The target is a DUF4440 domain-containing protein from Methanobacteriaceae.

Target sequence: MTKVEVINKKALKESEEEVLERFKEFQMAMIEKDSVRLDEIMSENYTLTHMSGKTQTKQEYIDEIMDGTLNYYKSTINNPQITILDGNKAILKADVTLDAKVYGMKGTWTLHSTQSMEKIDNKWYMSKWDN

Starting nanobody binder, numbered sequentially along the chain: QLQLQESGPGLVKPSETLSLTCTVSGGSISSGIYAWSWIRQPPGKGLEWIGHIFSNGYTDYNPSLENRVTISVDTSKNQFSLKLSSVTAADTAVYYCARYPFIGGYTSDSGYRGQGTLVTVSS

The two are predicted to dock like this:
């Protein structure tokens, strides 16, 4: 049973494949509630800023996963598009469909996701949310 | 077409409670899973998230305001509301209601926001 799937994937360059694989690792860590992997993949200064102006720190997000406020069961990454900037920054855009139970509501969501990443010491990390 | 419309008094006296209602048309609050949100913009400043509510009543509030904020939803009227108690001049702002998909840790550029209503806190 595949918990993280990629569909409609086009041929990617090596650096773009690395970014996608890191994004898949993040999806799997969310699903498995793997706080150690989440902490490692998310940069030290990771902050999620929503269009509403709501911010969420790395620790707040991990805490909500671990306490059962956020539960993710499956992630389908559709048509991932990766843009590499200056060799060490990336933006991944995809339609991400999630099977989840969040804030007491179970369902399936499809989001137009934009995810910023930064390469440090030859590894990609989830960086500040790029809006 | 989904539309959100803020309503309520435009002038509130200091120490009183600011009360706003967002009326949703062209869609149902109970349809789908969305964060029904209150946002404000004080004069000359950026947007500040106040809080949001889901159709099942689950709420989340800005920690800086949480002691003074109540957000509620009435799915039968297709409305959600904001009460902000003990207001001061610092609470003068344009207040917006909005809808956005929110499942934690993800952002989306697909949201709906009302036109906004100015609330002035003044003697």
């Amino acid at each position: 049973m595949t918990k993280v799937e990629v569909i409609n994937k086009k041929a990617l360059k090596e650096s773009e494949e690395e970014v996608l694989e890191r994004f898949k690792e993040f999806q799997m860590a969310m699903i498995e509630k793997d706080s150690v992997r989440l902490d490692e993949i998310m940069s030290e200064n990771y902050t999620l800023t929503h269009m509403s102006g709501k911010t969420q720190t790395k620790q707040e997000y991990i805490d909500e996963i671990m306490d059962g406020t956020l539960n993710y069961y499956k992630s389908t990454i559709n048509n991932p598009q990766i843009t590499i900037l200056d060799g060490n920054k990336a933006i991944l855009k995809a339609d991400v469909t999630l099977d989840a139970k969040v804030y007491g509501m179970k369902g399936t969501w499809t989001l137009h996701s934009t995810q910023s990443m930064e390469k440090i010491d030859n590894k990609w990390y989830m960086s500040k949310w790029d809006n | 077409q989904l539309q959100l419309q803020e309503s309520g008094p435009g002038l509130v006296k200091p120490s009183e409670t600011l009360s706003l209602t967002c009326t949703v048309s062209g869609g149902s609050i109970s349809s789908g899973i969305y964060a029904w949100s209150w946002i404000r913009q004080p004069p000359g400043k950026g947007l500040e998230w106040i809080g949001h509510i889901f159709s099942n009543g689950y709420t989340d509030y800005n920690p800086s305001l949480e002691n003074r904020v109540t957000i509620s939803v009435d799915t039968s009227k297709n409305q959600f509301s904001l009460k902000l108690s003990s207001v001061t001049a610092a609470d003068t702002a344009v207040y917006y209601c909005a809808r956005y998909p929110f499942i934690g840790g993800y952002t989306s550029d697909s949201g709906y926001r009302g036109q906004g209503t100015l609330v002035t806190v003044s003697s």

All structures and binding effects described here are computational predictions, not measurements.

## Design 1

With lysine in place of the binder's Tyr58 and histidine in place of its Phe102, is binding tightened or loosened?

Prediction: Greatly loosened, by the look of the model. In CDR2, Lys58 still meets target Tyr103. In CDR3, His102 also keeps that contact but loses the phenylalanine's contacts with target His50 and Lys54. Either substitution could be responsible. The starting binder remains the reference, meaning the best design so far, on which each new one is built.

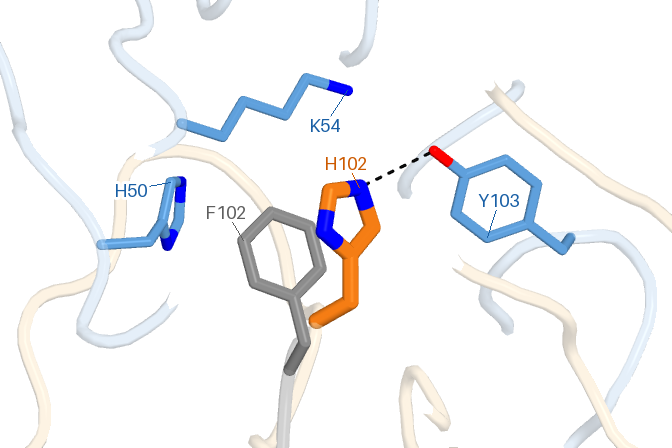
Histidine (orange, new) in place of Phe102 (gray, old), with target His50, Lys54 and Tyr103 (blue). Throughout, dashed lines are the polar contacts of just the one model drawn; some don't hold up in repeat predictions, and the text doesn't count them.

## Design 2

Briefly: what do isoleucine in place of Tyr58 and leucine in place of Phe102 do to binding?

Prediction: They are expected to impair it severely. Ile58 only grazes target Tyr103, where the tyrosine rested, and Leu102 keeps target His50 and Tyr103 but loses Lys54. Branched side chains may cover this patch less well than flat rings. Neither is kept.

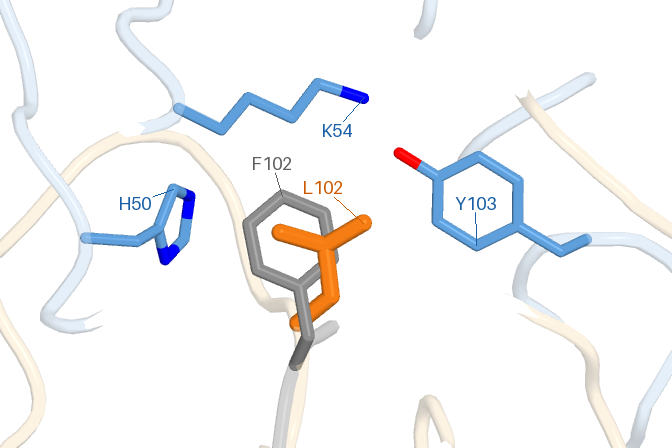
Leucine in place of Phe102, with target His50, Lys54 and Tyr103.

## Design 3

Suppose you could order methionine in place of both Tyr58 and Phe102. Would it bind better or worse than the reference?

Prediction: Far worse; modelled binding drops. Met58 holds on to target Tyr103, while Met102 reaches only target His50 and Lys54. The binder's Gly104 and Gly105 lose their backbone hydrogen bonds to the target, suggesting a disturbed CDR3. The reference stands.

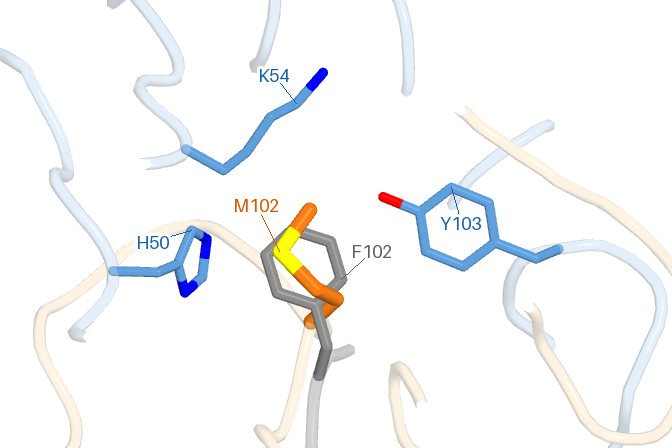
Methionine in place of Phe102, with target His50, Lys54 and Tyr103.

## Design 4

Alanine in place of Phe102 and proline in place of Gly104: good idea or bad idea for binding?

Prediction: Good idea, as computed affinity rises. The binder shifts its pose, and Ala102 touches target Met105 instead of the phenylalanine's partners. Position 104 trades a backbone hydrogen bond to target Tyr72 for contacts with target Leu48, His50, Leu70 and Tyr103. Proline's ring may supply nonpolar surface while stiffening the loop, though the two effects cannot be separated. Both substitutions enter the reference.

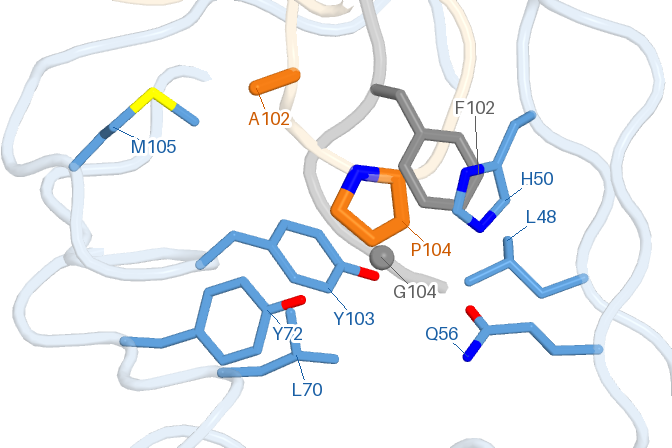
Proline in place of Gly104 and alanine in place of Phe102, with target Leu48, His50, Leu70, Tyr72, Tyr103 and Met105.

## Design 5

With valine in place of Ile103 and aspartate in place of Ser110, both in CDR3, is binding tightened or loosened?

Prediction: Tightened, according to the model. The smaller Val103 stays against target Trp109 and exchanges target Leu98 and Val102 for Leu111. Binder position 110 has no lasting contact before or after. Elsewhere, binder Ile33 regains a backbone hydrogen bond to target Trp109, so the benefit may be partly indirect. Both substitutions are carried forward.

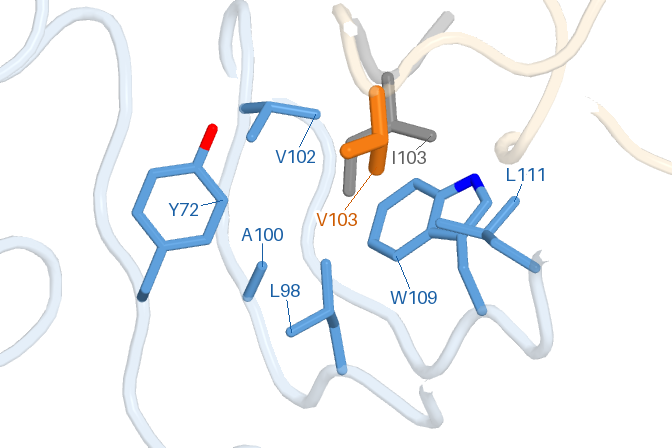
Valine in place of Ile103, with target Leu98, Val102, Trp109 and Leu111.

## Design 6

In short, how do leucine in place of Phe54 and threonine in place of Val103 affect binding?

Prediction: They sharply impair modelled binding. Leu54 in CDR2 retains target Tyr103 and Met105. Thr103 retains target Trp109 and Leu111 and adds a hydrogen bond to Tyr72, but binder Ile33 and Thr107 lose their backbone bonds to the target. A hydroxyl in nonpolar surroundings may be costly, as may the missing ring. The reference is unchanged.

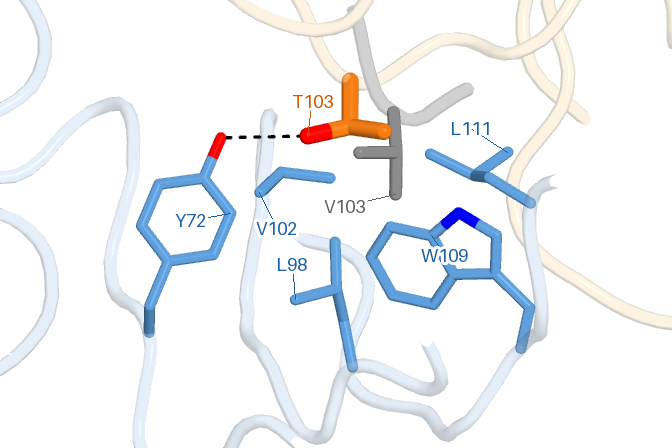
Threonine in place of Val103, with target Tyr72, Trp109 and Leu111.

## Design 7

Would a design with leucine in place of Tyr34 and asparagine in place of Tyr100 bind better or worse than the reference?

Prediction: Much worse; expected binding falls. Position 34 in CDR1 only brushes target Met105 either way, and Asn100 in CDR3 keeps target Met51 and Ser52. Binder Asp109 no longer lies against target His112, but the contacts hardly explain so large a drop. Both tyrosines stay.

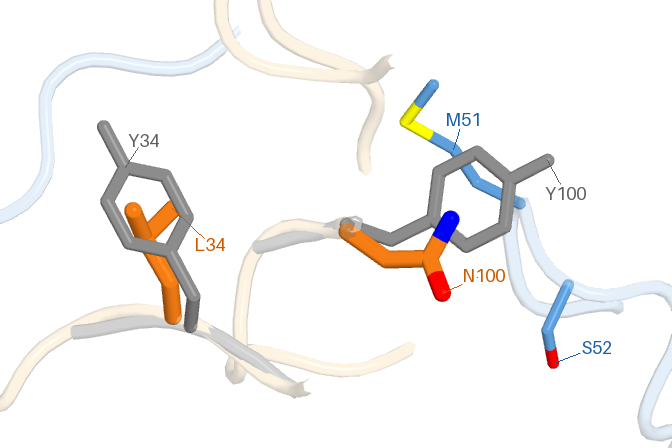
Asparagine in place of Tyr100 and leucine in place of Tyr34, with target Met51 and Ser52.

## Design 8

Is tyrosine in place of Gly105 a good or bad idea for binding?

Prediction: Bad idea; computed binding drops. This CDR3 glycine's backbone hydrogen-bonds to target Trp129. Tyrosine instead bonds to target Gln27 and lies against Leu98, Leu111 and Ser113. Meanwhile, binder Thr107 and Asp109 lose their hydrogen bonds to target His112, although binder Asp110 gains one. Accommodating the ring may cost more than its contacts return. Gly105 stays.

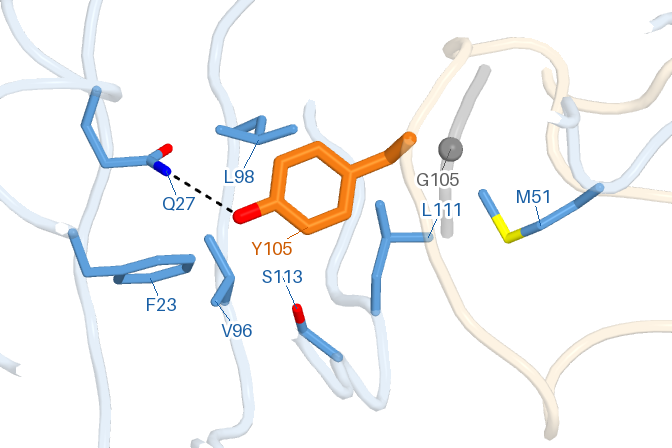
Tyrosine in place of Gly105, with target Gln27, Leu98, Leu111 and Ser113.

## Design 9

With isoleucine in place of Tyr100 and histidine in place of Tyr106, does binding tighten or loosen?

Prediction: It appears to loosen in the model. Ile100 preserves contact with target Met51 and Ser52. Tyr106 in CDR3 covers target Val96, Leu98, Leu111, His112 and Ser113, whereas the smaller, more polar histidine turns to target Thr49 and makes a backbone bond with His112. Leaving the hydrophobic patch plausibly contributes to the loss. Neither substitution is adopted.

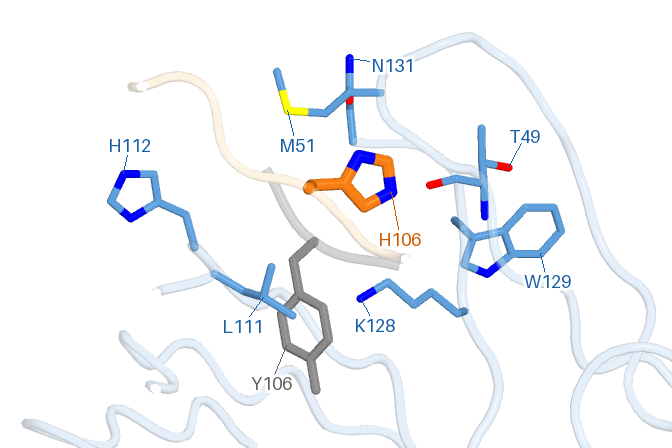
Histidine in place of Tyr106, with target Thr49, Leu111 and His112.

## Design 10

Briefly: what does tryptophan in place of Tyr106 do to binding?

Prediction: It is expected to impair it. The larger ring touches target Phe26 and Ser113, abandoning Val96, Leu98, Leu111 and His112. Next door, binder Thr107 loses its backbone bond to target His112. This lone substitution suggests that the site favors tyrosine's fit over greater aromatic bulk. The reference keeps Tyr106.

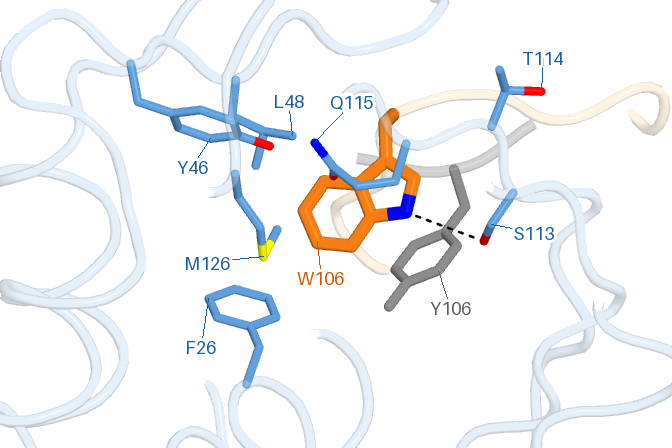
Tryptophan in place of Tyr106, with target Phe26 and Ser113.

## Design 11

If you ordered tyrosine in place of Thr107, should you expect better or worse binding than the reference?

Prediction: Worse; modelled binding declines. This CDR3 position keeps its backbone bond with target His112 and its contact with Met51, but now leans on target His112 instead of Asn131. Threonine's branched shape may better suit backbone pairing with a strand, though the contacts give no clear cause. Thr107 remains.

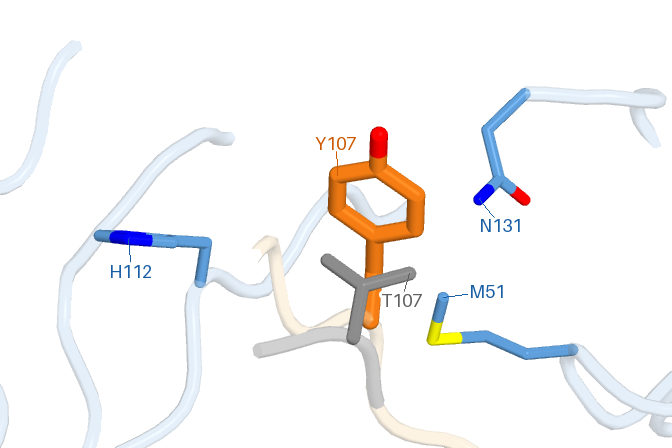
Tyrosine in place of Thr107, with target Met51, His112 and Asn131.

## Design 12

Leucine in place of both Phe54 and Val103: good or bad for binding?

Prediction: Bad; computed affinity falls. Leu54 still meets target Tyr103 and Met105, and Leu103 adds target Val102 to Trp109 and Leu111, so lost contacts do not explain the result. Design 6 shares Leu54, hinting that the ring matters, but neither design isolates it. The reference holds.

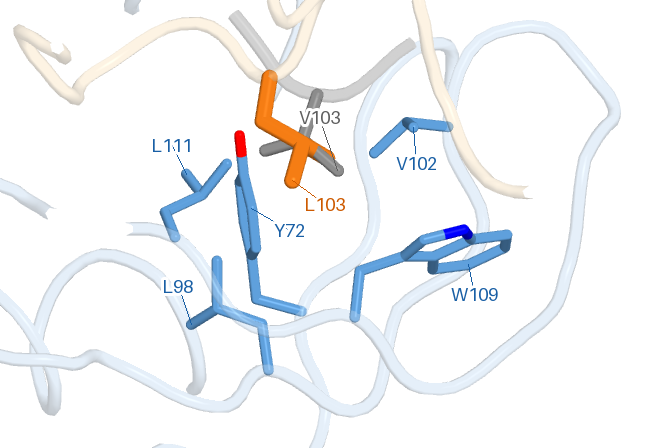
Leucine in place of Val103, with target Val102, Trp109 and Leu111.

## Design 13

With tyrosine in place of Phe54 and lysine in place of Gly105, is binding tightened or loosened?

Prediction: Greatly loosened, judging by the model. Tyr54 keeps the phenylalanine's partners. Lys105 gives up the backbone bond to target Trp129, touching target Leu48 and hydrogen-bonding to Gln115 instead. As in Design 8, the loop may need glycine's small size or flexibility, though the added hydroxyl at 54 could also hurt. Both substitutions are dropped.

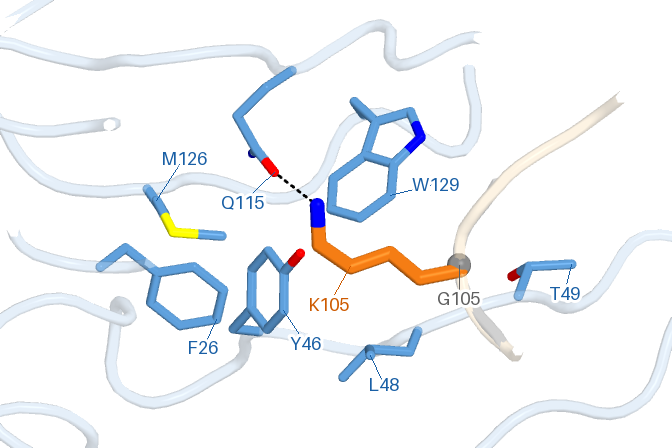
Lysine in place of Gly105, with target Leu48, Gln115 and Trp129.

## Design 14

How does valine in place of Ile33 affect binding?

Prediction: No appreciable effect is expected. In CDR1, both residues sit against target Trp109 and hydrogen-bond to it through their backbone, so isoleucine's extra carbon seems to add little. The reference retains Ile33.

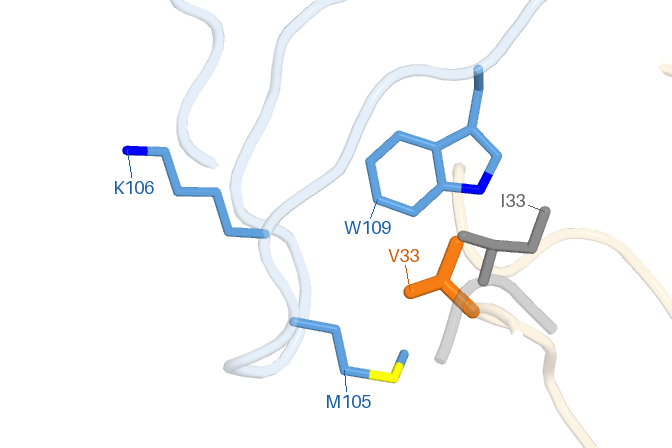
Valine in place of Ile33, with target Met105, Lys106 and Trp109.

## Design 15

Would a binder with isoleucine in place of Gly32 and leucine in place of Tyr100 do better or worse than the reference?

Prediction: Far worse for computed binding. In the reference, Gly32 in CDR1 skims target Met105 and Trp109, and Tyr100 rests on target Met51 and Ser52. The new design cannot be placed reliably on the target, so its contacts are unknown and neither substitution can be singled out. Neither is kept.

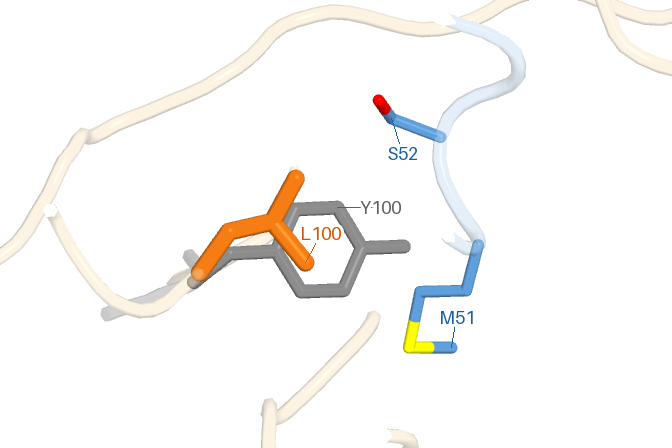
Leucine in place of Tyr100, with target Met51 and Ser52.

## Design 16

Leucine in place of Ile33: good idea or bad idea for binding?

Prediction: Good idea; modelled affinity rises. Leu33 keeps both the backbone hydrogen bond and the contact with target Trp109. Branching farther from the backbone may fit the indole ring better, but the unchanged contacts cannot confirm this. Leu33 joins the reference.

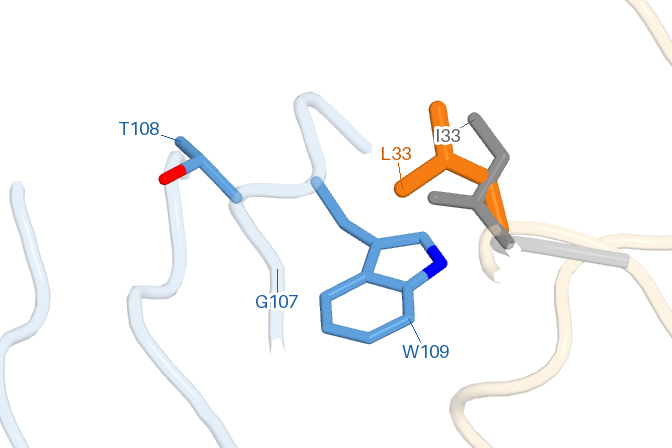
Leucine in place of Ile33, with target Gly107, Thr108 and Trp109.

## What the predictions favor

Design 16 is the best overall, with a confidently modelled interface and far better predicted binding than the start. It carries Leu33, Ala102, Val103, Pro104 and Asp110.

Final sequence: QLQLQESGPGLVKPSETLSLTCTVSGGSISSGLYAWSWIRQPPGKGLEWIGHIFSNGYTDYNPSLENRVTISVDTSKNQFSLKLSSVTAADTAVYYCARYPAVPGYTSDDGYRGQGTLVTVSS

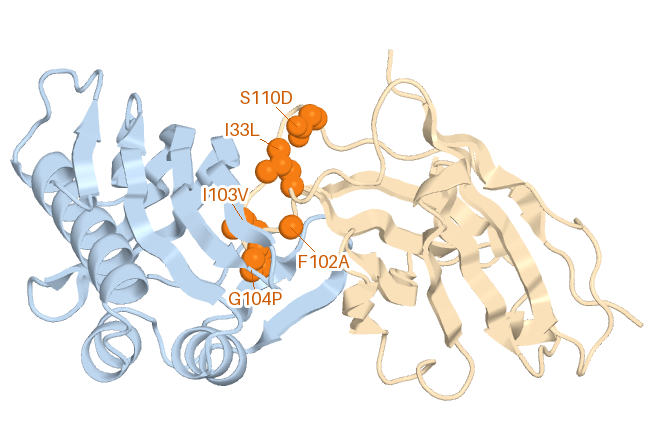
The final complex, with the target pale blue, the binder pale orange and side chains that differ from the start as orange spheres.

The predictions favor a CDR3 that lays compact, nonpolar side chains across the target's strands: Ala102 on target Trp109, Val103 on target Val102, Trp109 and Leu111, and Pro104 on target His50 and Leu70. Further along the binder, they prefer glycine at 105, tyrosine at 106 over target Val96, Leu98 and Leu111, and threonine at 107, which joins Asp109 in hydrogen-bonding to target His112. In CDR1, leucine is the best of the aliphatic residues tried at 33, against target Trp109.

The favored design also keeps aromatic Phe54 and Tyr58 against target Tyr103, Tyr100 against target Met51 and Ser52, and a salt bridge from Asp60, never varied, to target Lys54. Every design replacing one of those three rings is predicted to bind worse, though each includes a second substitution. On this evidence, avoid removing them, adding bulk at binder positions 105 to 107, or assuming that a new hydrogen bond or contact means a better design.